Sequence variants of a nanobody against a CopG family transcriptional regulator

The target was a CopG family transcriptional regulator, or possibly one domain of it. Its binding site consisted mostly of loops, with some helix and strand residues.

Target sequence: MASAQQFNSPGCSCCEQYASYLRENITGDLSETVPDDIQAVKQEYGIPEDLQSCHTLVLTDYVVEGHVPVEVIARLLDENPPIDGVALPGMPSGTPGMGGEKDGSLSIYAIDGDKAGAEYTEV

Starting nanobody (VHH): QVQLVESGGGLVQPGGSLRLSCAASGFHFDNWYMNWVRQPPGKGLEWVSDIDLNGNKETYADSVEGRFTIIRDNDKKMVYLQMTSLKTEDTAVYYCARGGHGDSGDYYSYYFDYEGQGTQVTVSS

Folding the sequences together gives this model.
């Protein structure tokens, strides 16, 4: 990743923990910002309301919504599919930046215009 | 399509009780901490309580601790606020909200939708 920008909700500690996770697992600079209006950011990047999380990661070619593991980001960048990005909705336990244990498999969804219900992968 | 619909407010005397309900739809409810926030007359939003994904951990503002109980039902996609020993200073519009939980205790993730009008609680002698 040549550049990455993470937009955080105000006062979001799990957002900050996700950023720390990224910095330990990627090569490149990560910028963190708490925008004046995070909903405006999510609208700008086309994040469907039902797929939103507490933070939005913007890469050169993709948006990554939520606590997505770097393995999924790496696959996304390697495969370079014709989609806008991926989302892991909410803040599930046991995902990067969150405490606790994962409770079963979690669907990561493609963000692809109005097709934002298709599963990209499971983790 | 995301909706949070609050109900159960009303007029009650000091020392009384109310139970607020919040019906959620259109999003992955089980993946979110849920919150109650309130707006007293002429003031900004004030955080009241949150509850984790499975209902195992609840936290409360100092002003309501011991009097209010937050509950969730993931099967029905509902959040409740059981209020007892109500005081005039509890008068506010109450909103439920989805959002992050702050681990430090100094702040919380302020991230929720105003899908309805909230529910008015008025505590009046």
């Amino acid at each position: 990743m040549a550049s990455a920008q993470q937009f955080n909700s105000p006062g979001c500690s799990c957002c900050e923990q996700y950023a720390s996770y990224l910095r330990e697992n990627i090569t490149g600079d990560l910028s963190e910002t708490v925008p004046d209006d995070i909903q405006a950011v999510k609208q700008e990047y086309g994040i469907p309301e039902d797929l939103q999380s507490c933070h939005t990661l913007v890469l050169t070619d993709y948006v990554v919504e939520g606590h997505v593991p770097v393995e999924v980001i790496a696959r996304l960048l390697d495969e370079n599919p014709p989609i806008d990005g991926v989302a892991l909705p909410g803040m599930p336990s046991g995902t990067p930046g969150m405490g606790g244990e994962k409770d079963g498999s979690l669907s990561i969804y493609a963000i692809d215009g109005d097709k934002a219900g298709a599963e990209y992968t499971e983790v | 399509q995301v909706q949070l619909v609050e109900s159960g407010g009303g007029l009650v005397q000091p020392g009384g009780s109310l139970r607020l309900s919040c019906a959620a739809s259109g999003f992955h409810f089980d993946n979110w901490y849920m919150n109650w926030v309130r707006q007293p007359p002429g003031k900004g939003l004030e955080w009241v309580s949150d509850i984790d994904l499975n209902g195992n951990k609840e936290t409360y503002a100092d002003s309501v601790e011991g009097r209010f109980t937050i509950i969730r039902d993931n099967d029905k996609k509902m959040v409740y606020l059981q209020m007892t020993s109500l005081k005039t200073e509890d008068t506010a519009v109450y909103y439920c909200a989805r959002g992050g939980h702050g681990d430090s205790g100094d702040y919380y993730s302020y991230y929720f939708d105003y899908e309805g009008q909230g529910t008015q609680v008025t505590v009046s002698s």

The site included the target's loop P89 to S93, nearby M98, E101 and D103, the stretch from E49 to C54, and residues around S9 and C14. Numbering is sequential along each chain and follows no antibody scheme. Every structure and every effect of a substitution came from computational prediction, with nothing measured. Each trial changed the running best, initially the starting nanobody.

1. G26R/N31F replaced a glycine that grazed target D50 and an asparagine that lay against target P92 and hydrogen-bonded to the backbone of P89 and M91. The variant was predicted to bind far more weakly. It had no reliable pose, so its contacts were unknown. Phenylalanine cannot form asparagine's side-chain hydrogen bonds, a plausible cost, although the arginine may have contributed.

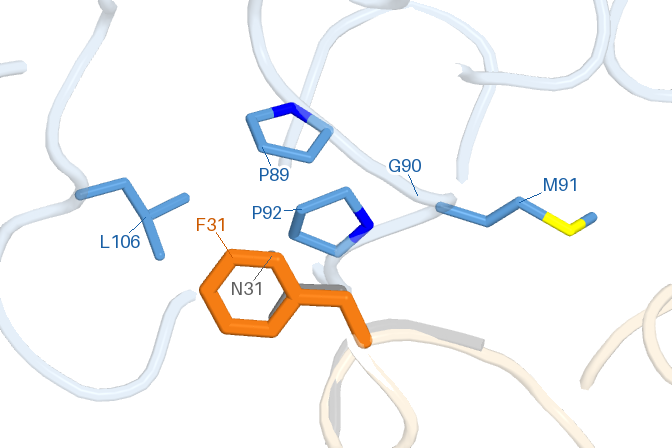
N31F is shown with the old side chain in gray, the new one in orange, and target P89, G90, M91, P92 and L106 in blue. Only one of the repeated predictions is pictured each time, with dashes for its possible hydrogen bonds; some don't hold up in repeat predictions, and the text doesn't count them.

2. H28R/Y107T changed a histidine resting on target P89 and Y109 and a tyrosine resting on target C12 and S13. The pair ranked worse than the running best. The nanobody could not be placed with confidence, and the loss of either ring as a packing surface might have been responsible.

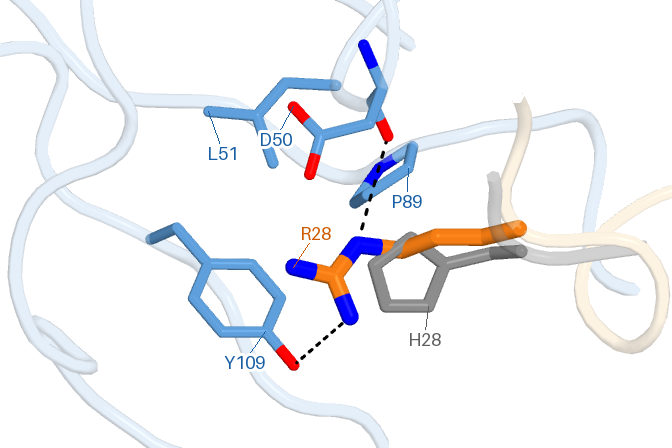
H28R is shown with target D50, L51, P89 and Y109.

3. W32S/Y107F shortened the tryptophan that covered target Q52, S53, G90 and M91, and took the hydroxyl off the tyrosine beside target C12 and S13. The calculation strongly disfavored the result, and no dependable pose emerged. The tryptophan seemed the likelier loss, since serine is too small to span two stretches of the target.

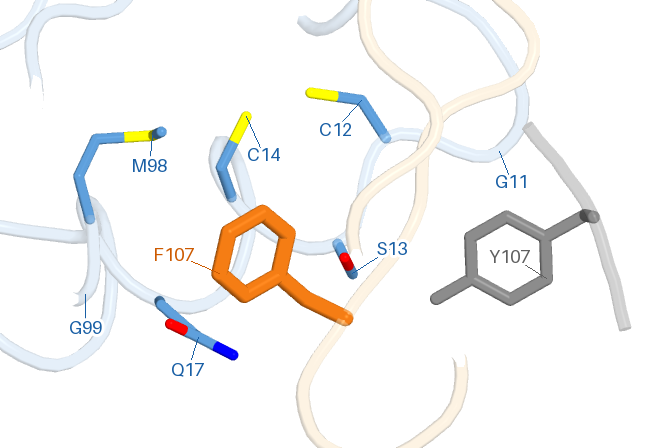
Y107F is shown near target C12, S13 and C14, with the variant laid onto the earlier design's pose.

4. L53P/S109Q replaced a leucine packed against target P92 and a serine in faint contact with target S9, P10 and C54. This variant was expected to be a much stronger binder and became the running best. The proline lightly touched target M91, P92 and S93, the glutamine brushed target G11, and binder Y33 gained packing against target M98. A more compact residue at binder position 53 may have let its neighbors settle against the target, though neither substitution was tested alone.

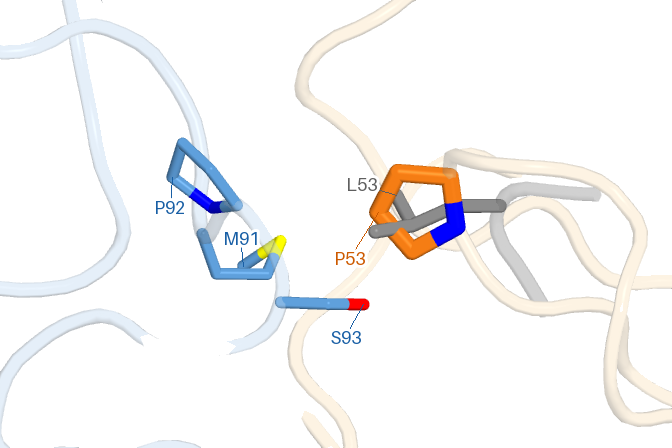
L53P is shown beside target M91, P92 and S93.

5. N31R/P53I exchanged the asparagine bonded to the backbone of target P89 and M91, along with the proline that skimmed target M91 to S93. The pair was predicted to destabilize the complex severely, and its placement was uncertain. Arginine was probably too long to reproduce the asparagine's geometry, and branched isoleucine may have crowded the same loop.

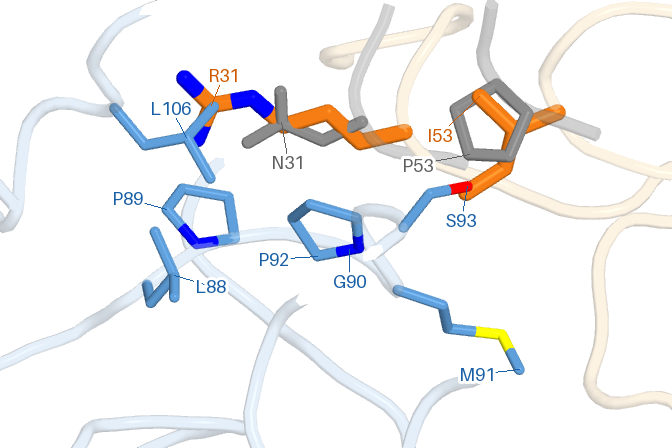
N31R/P53I is shown with target L88 through S93 and L106.

6. G99N/Y111S altered a glycine just within reach of target M91 and a tyrosine lying against target S9. The variant ranked worse. The new asparagine still only grazed M91, and the serine made no consistent contact. Binder N54 gained a hydrogen bond to the backbone of target E101, but lost tyrosine packing or lost glycine flexibility may have outweighed it.

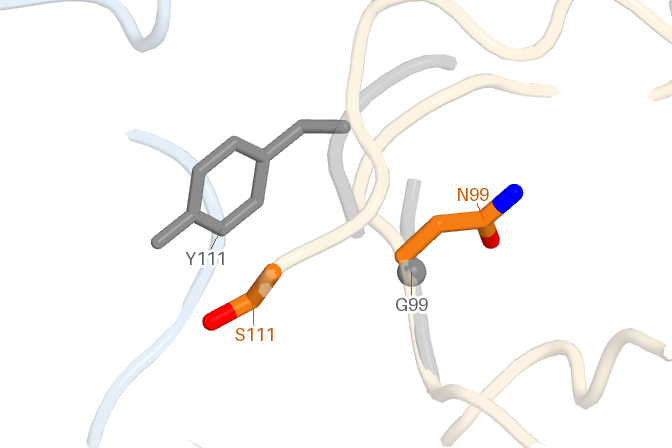
G99N/Y111S is shown with the old binder laid onto the new pose and no target residue close enough to draw.

7. F27V/Y111E replaced a phenylalanine that brushed target D50 and, again, the tyrosine on target S9. Binding was predicted to be much weaker. Valine packed against D50, whereas glutamate hardly reached S9. As in trial 6, removing the ring at binder position 111 reduced its contact, which suggested that the tyrosine mattered, although the phenylalanine might also have supported its own loop.

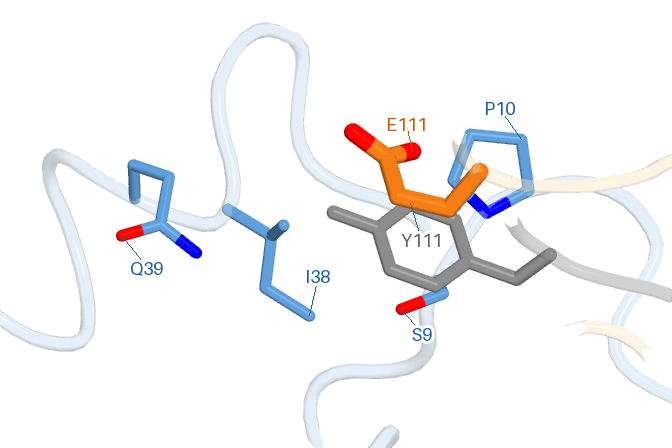
Y111E is shown with target S9, P10, I38 and Q39.

8. Y33F/P53R removed the hydroxyl from the tyrosine that lay on target M91 and M98 and replaced the proline at the edge of target M91 to S93. The combination ranked far worse. Arginine packed against target P92, but phenylalanine lost M98 and kept only a slight contact with M91. Poorer coverage of the methionines, added bulk at binder position 53, or both could have explained the decline.

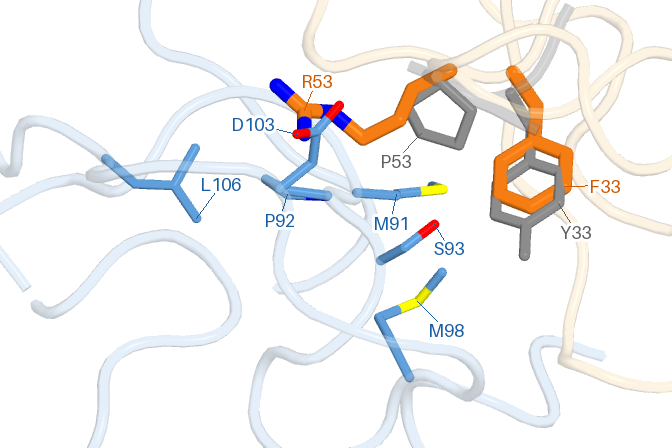
Y33F/P53R is shown with target M91, P92, S93 and M98.

9. H28E/Y33L changed the histidine on target P89 and Y109 and the tyrosine on target M91 and M98. The result was expected to be a far weaker binder. Glutamate retained only P89, and leucine only M91. Binder Y114 gained packing and a hydrogen bond with target E49, which apparently did not make up for two smaller packing surfaces.

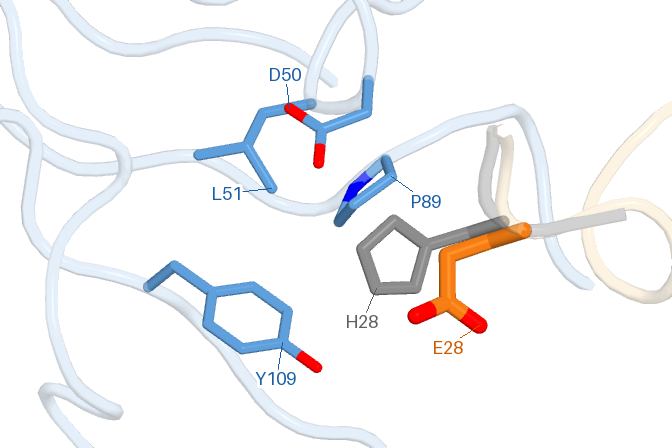
H28E is shown near target D50, L51, P89 and Y109.

10. H28P/Q109Y replaced the same histidine, next to target P89 and Y109, and the glutamine that brushed target G11. The pair was heavily disfavored by the calculation. With no trustworthy pose, the cause remained open: proline might have bent the binder's loop while removing the histidine's packing, or the new tyrosine might have been too bulky.

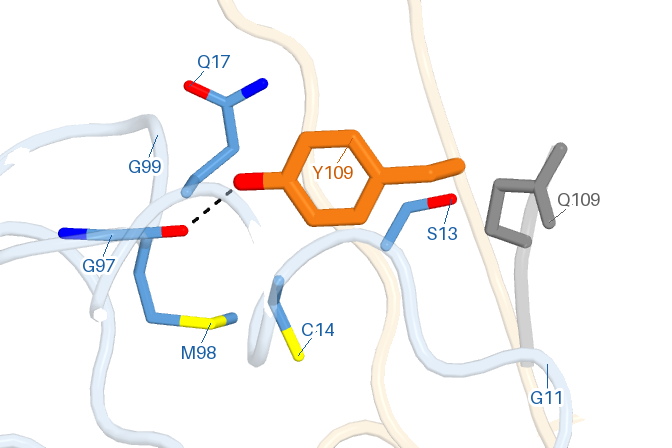
Q109Y is shown with target G11, S13, C14, Q17 and M98.

11. F27K/W32N put polar residues in place of the phenylalanine grazing target D50 and the tryptophan covering target S53, G90 and M91. The variant was predicted to bind far more weakly, and its position could not be established. As in trial 3, a small polar side chain was probably a poor substitute for tryptophan's broad face, whatever attraction lysine offered to the acidic D50.

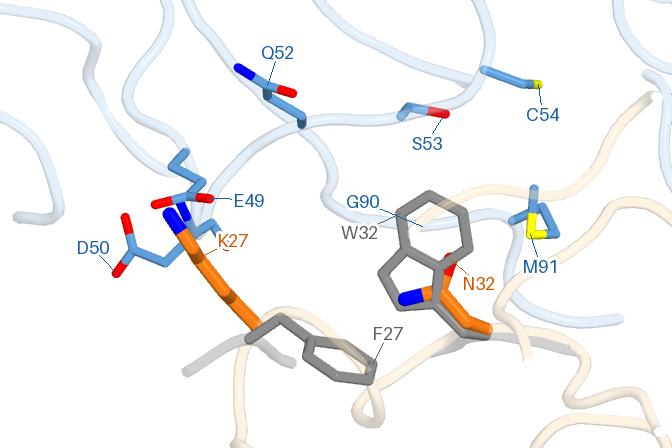
F27K/W32N is shown with target D50, S53, G90 and M91, the variant laid onto the earlier design's pose.

12. N31M/G102L changed the asparagine that engaged target P89, M91 and P92 and a glycine with no lasting target contact. The design ranked far worse. Methionine kept the backbone-to-backbone hydrogen bond with M91 and packed against target P92 and L106, but the bond to P89 disappeared. Leucine merely brushed target S13. This suggested that hydrophobic contact could not replace the asparagine's side-chain hydrogen bond, though the leucine may have carried its own cost.

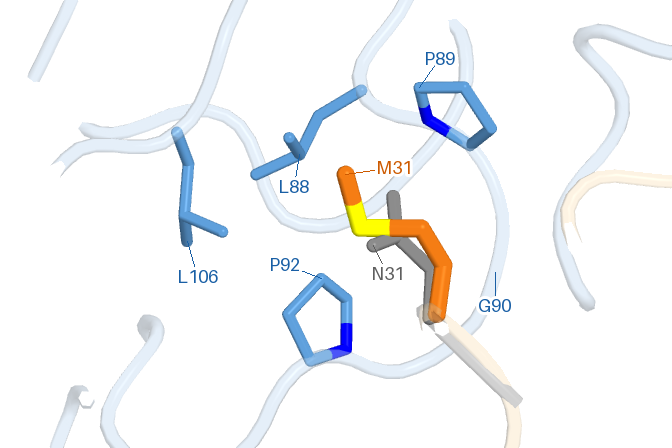
N31M is shown among target L88, P89, G90, P92 and L106.

13. N31I/Q109Y again replaced the asparagine bonded to target P89 and M91, this time along with the glutamine near target G11. A large destabilization of the complex was predicted, and no reliable pose was found. Isoleucine lacks a hydrogen-bonding side chain, but Q109Y had also appeared in trial 10, so either could have been the cause.

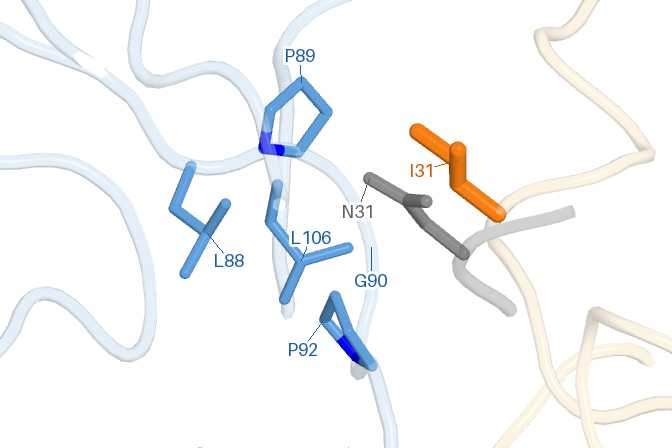
N31I is shown with target L88, P89, G90, P92 and L106.

14. W32S/G100F removed the tryptophan over target S53, G90 and M91 and added a ring to a glycine that lightly touched target C14 and M91. The calculation strongly disfavored the variant and left its pose unresolved. The result echoed the earlier replacements of binder W32, so it said little about the phenylalanine itself.

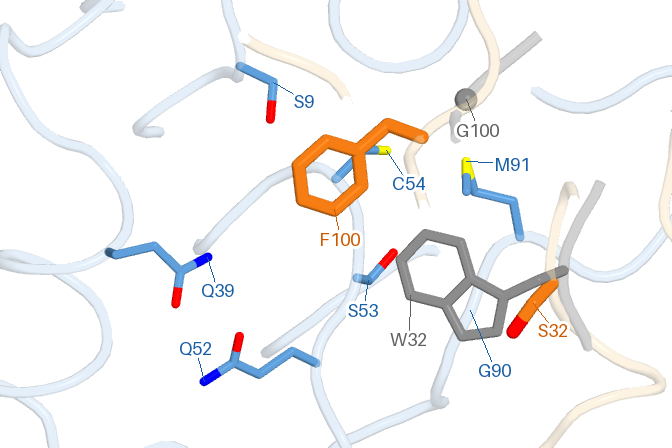
W32S/G100F is shown with target Q52, S53, C54, G90 and M91.

15. G26K/G102P replaced two glycines, the first grazing target D50 and the second making no regular contact. Predicted binding was about the same, and the running best was retained. Lysine only skimmed D50, and proline found no steady partner. Both positions appeared peripheral enough to tolerate these side chains.

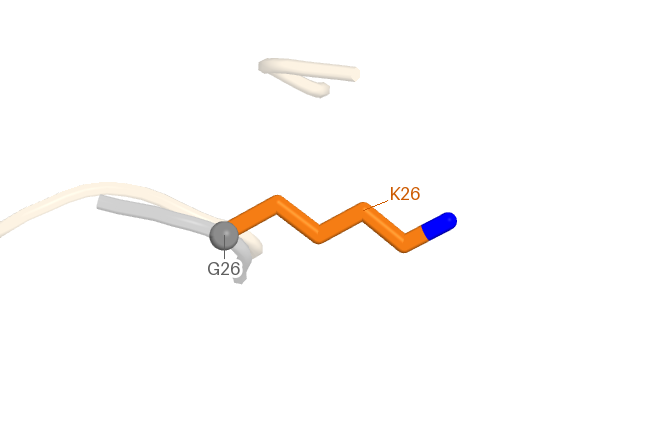
G26K is shown with no target residue near enough to draw.

16. P53S/Q109D exchanged the proline in light contact with target M91, P92 and S93 and the glutamine brushing target G11. The variant was predicted to bind more tightly and became the running best. The new serine formed hydrogen bonds with both the backbone and the side chain of target S93, while aspartate still only brushed G11. Binder D52 also gained a hydrogen bond to S93, and binder N54 one to the backbone of target E101. These contacts pointed to the small, polar serine as the likelier contributor, although it was not isolated.

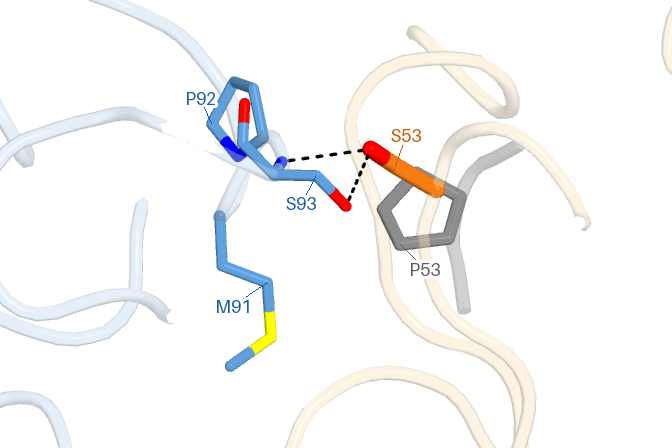
P53S is shown beside target M91, P92 and S93.

17. Y33P/G100L replaced the tyrosine lying on target M91 and M98 and the glycine that just reached M91. The pair ranked better and was carried forward. Proline kept the packing against M91, leucine settled against target C14, M91 and M98, and binder Y111 gained a hydrogen bond to target S9. The substitutions may have been complementary, with leucine taking over the M98 contact that binder position 33 had lost in trials 8 and 9.

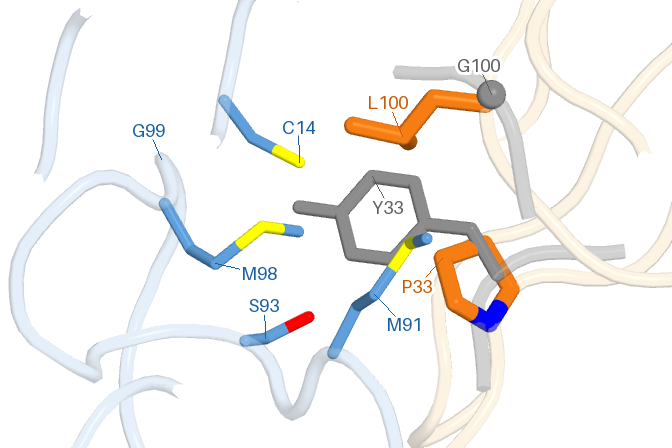
Y33P/G100L is shown with target C14, M91, S93, M98 and G99.

The best design overall came from trial 17 and differed from the start by Y33P/L53S/G100L/S109D. It ranked far better than the starting nanobody, and its interface was predicted with confidence.

Final sequence: QVQLVESGGGLVQPGGSLRLSCAASGFHFDNWPMNWVRQPPGKGLEWVSDIDSNGNKETYADSVEGRFTIIRDNDKKMVYLQMTSLKTEDTAVYYCARGLHGDSGDYYDYYFDYEGQGTQVTVSS

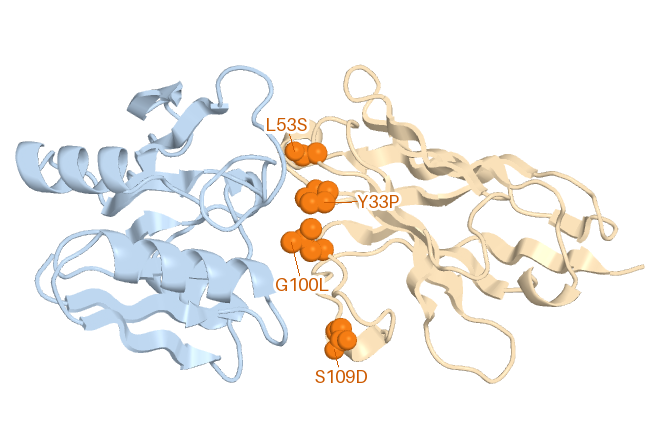
The whole final complex is shown with the target in pale blue, the binder in pale orange, and side chains that differ from the start as orange spheres.

The predictions favored a binder that met the target's P89 to S93 loop with short polar side chains and covered its methionines with nonpolar ones. For hydrogen bonding, they favored binder N31 against the backbone of target P89 and M91, and binder D52, S53 and N54 against target S93 and E101. For packing, they favored the broad ring of binder W32 across target S53, G90 and M91, binder P33 on M91, and an aliphatic L100 reaching target C14, M91 and M98. Around this center, binder H28 lay on target P89 and Y109, binder Y111 engaged target S9, C54 and M91, and binder V2 and Y114 met target E49.

Because substitutions came in pairs, preferences at single positions remained inferences. Within that limit, the predictions argued against replacing binder N31, shrinking W32, removing the aromatic rings at 28 or 111, placing bulky residues at 53 or tyrosine at 109, and changing position 33 without another side chain to cover target M98.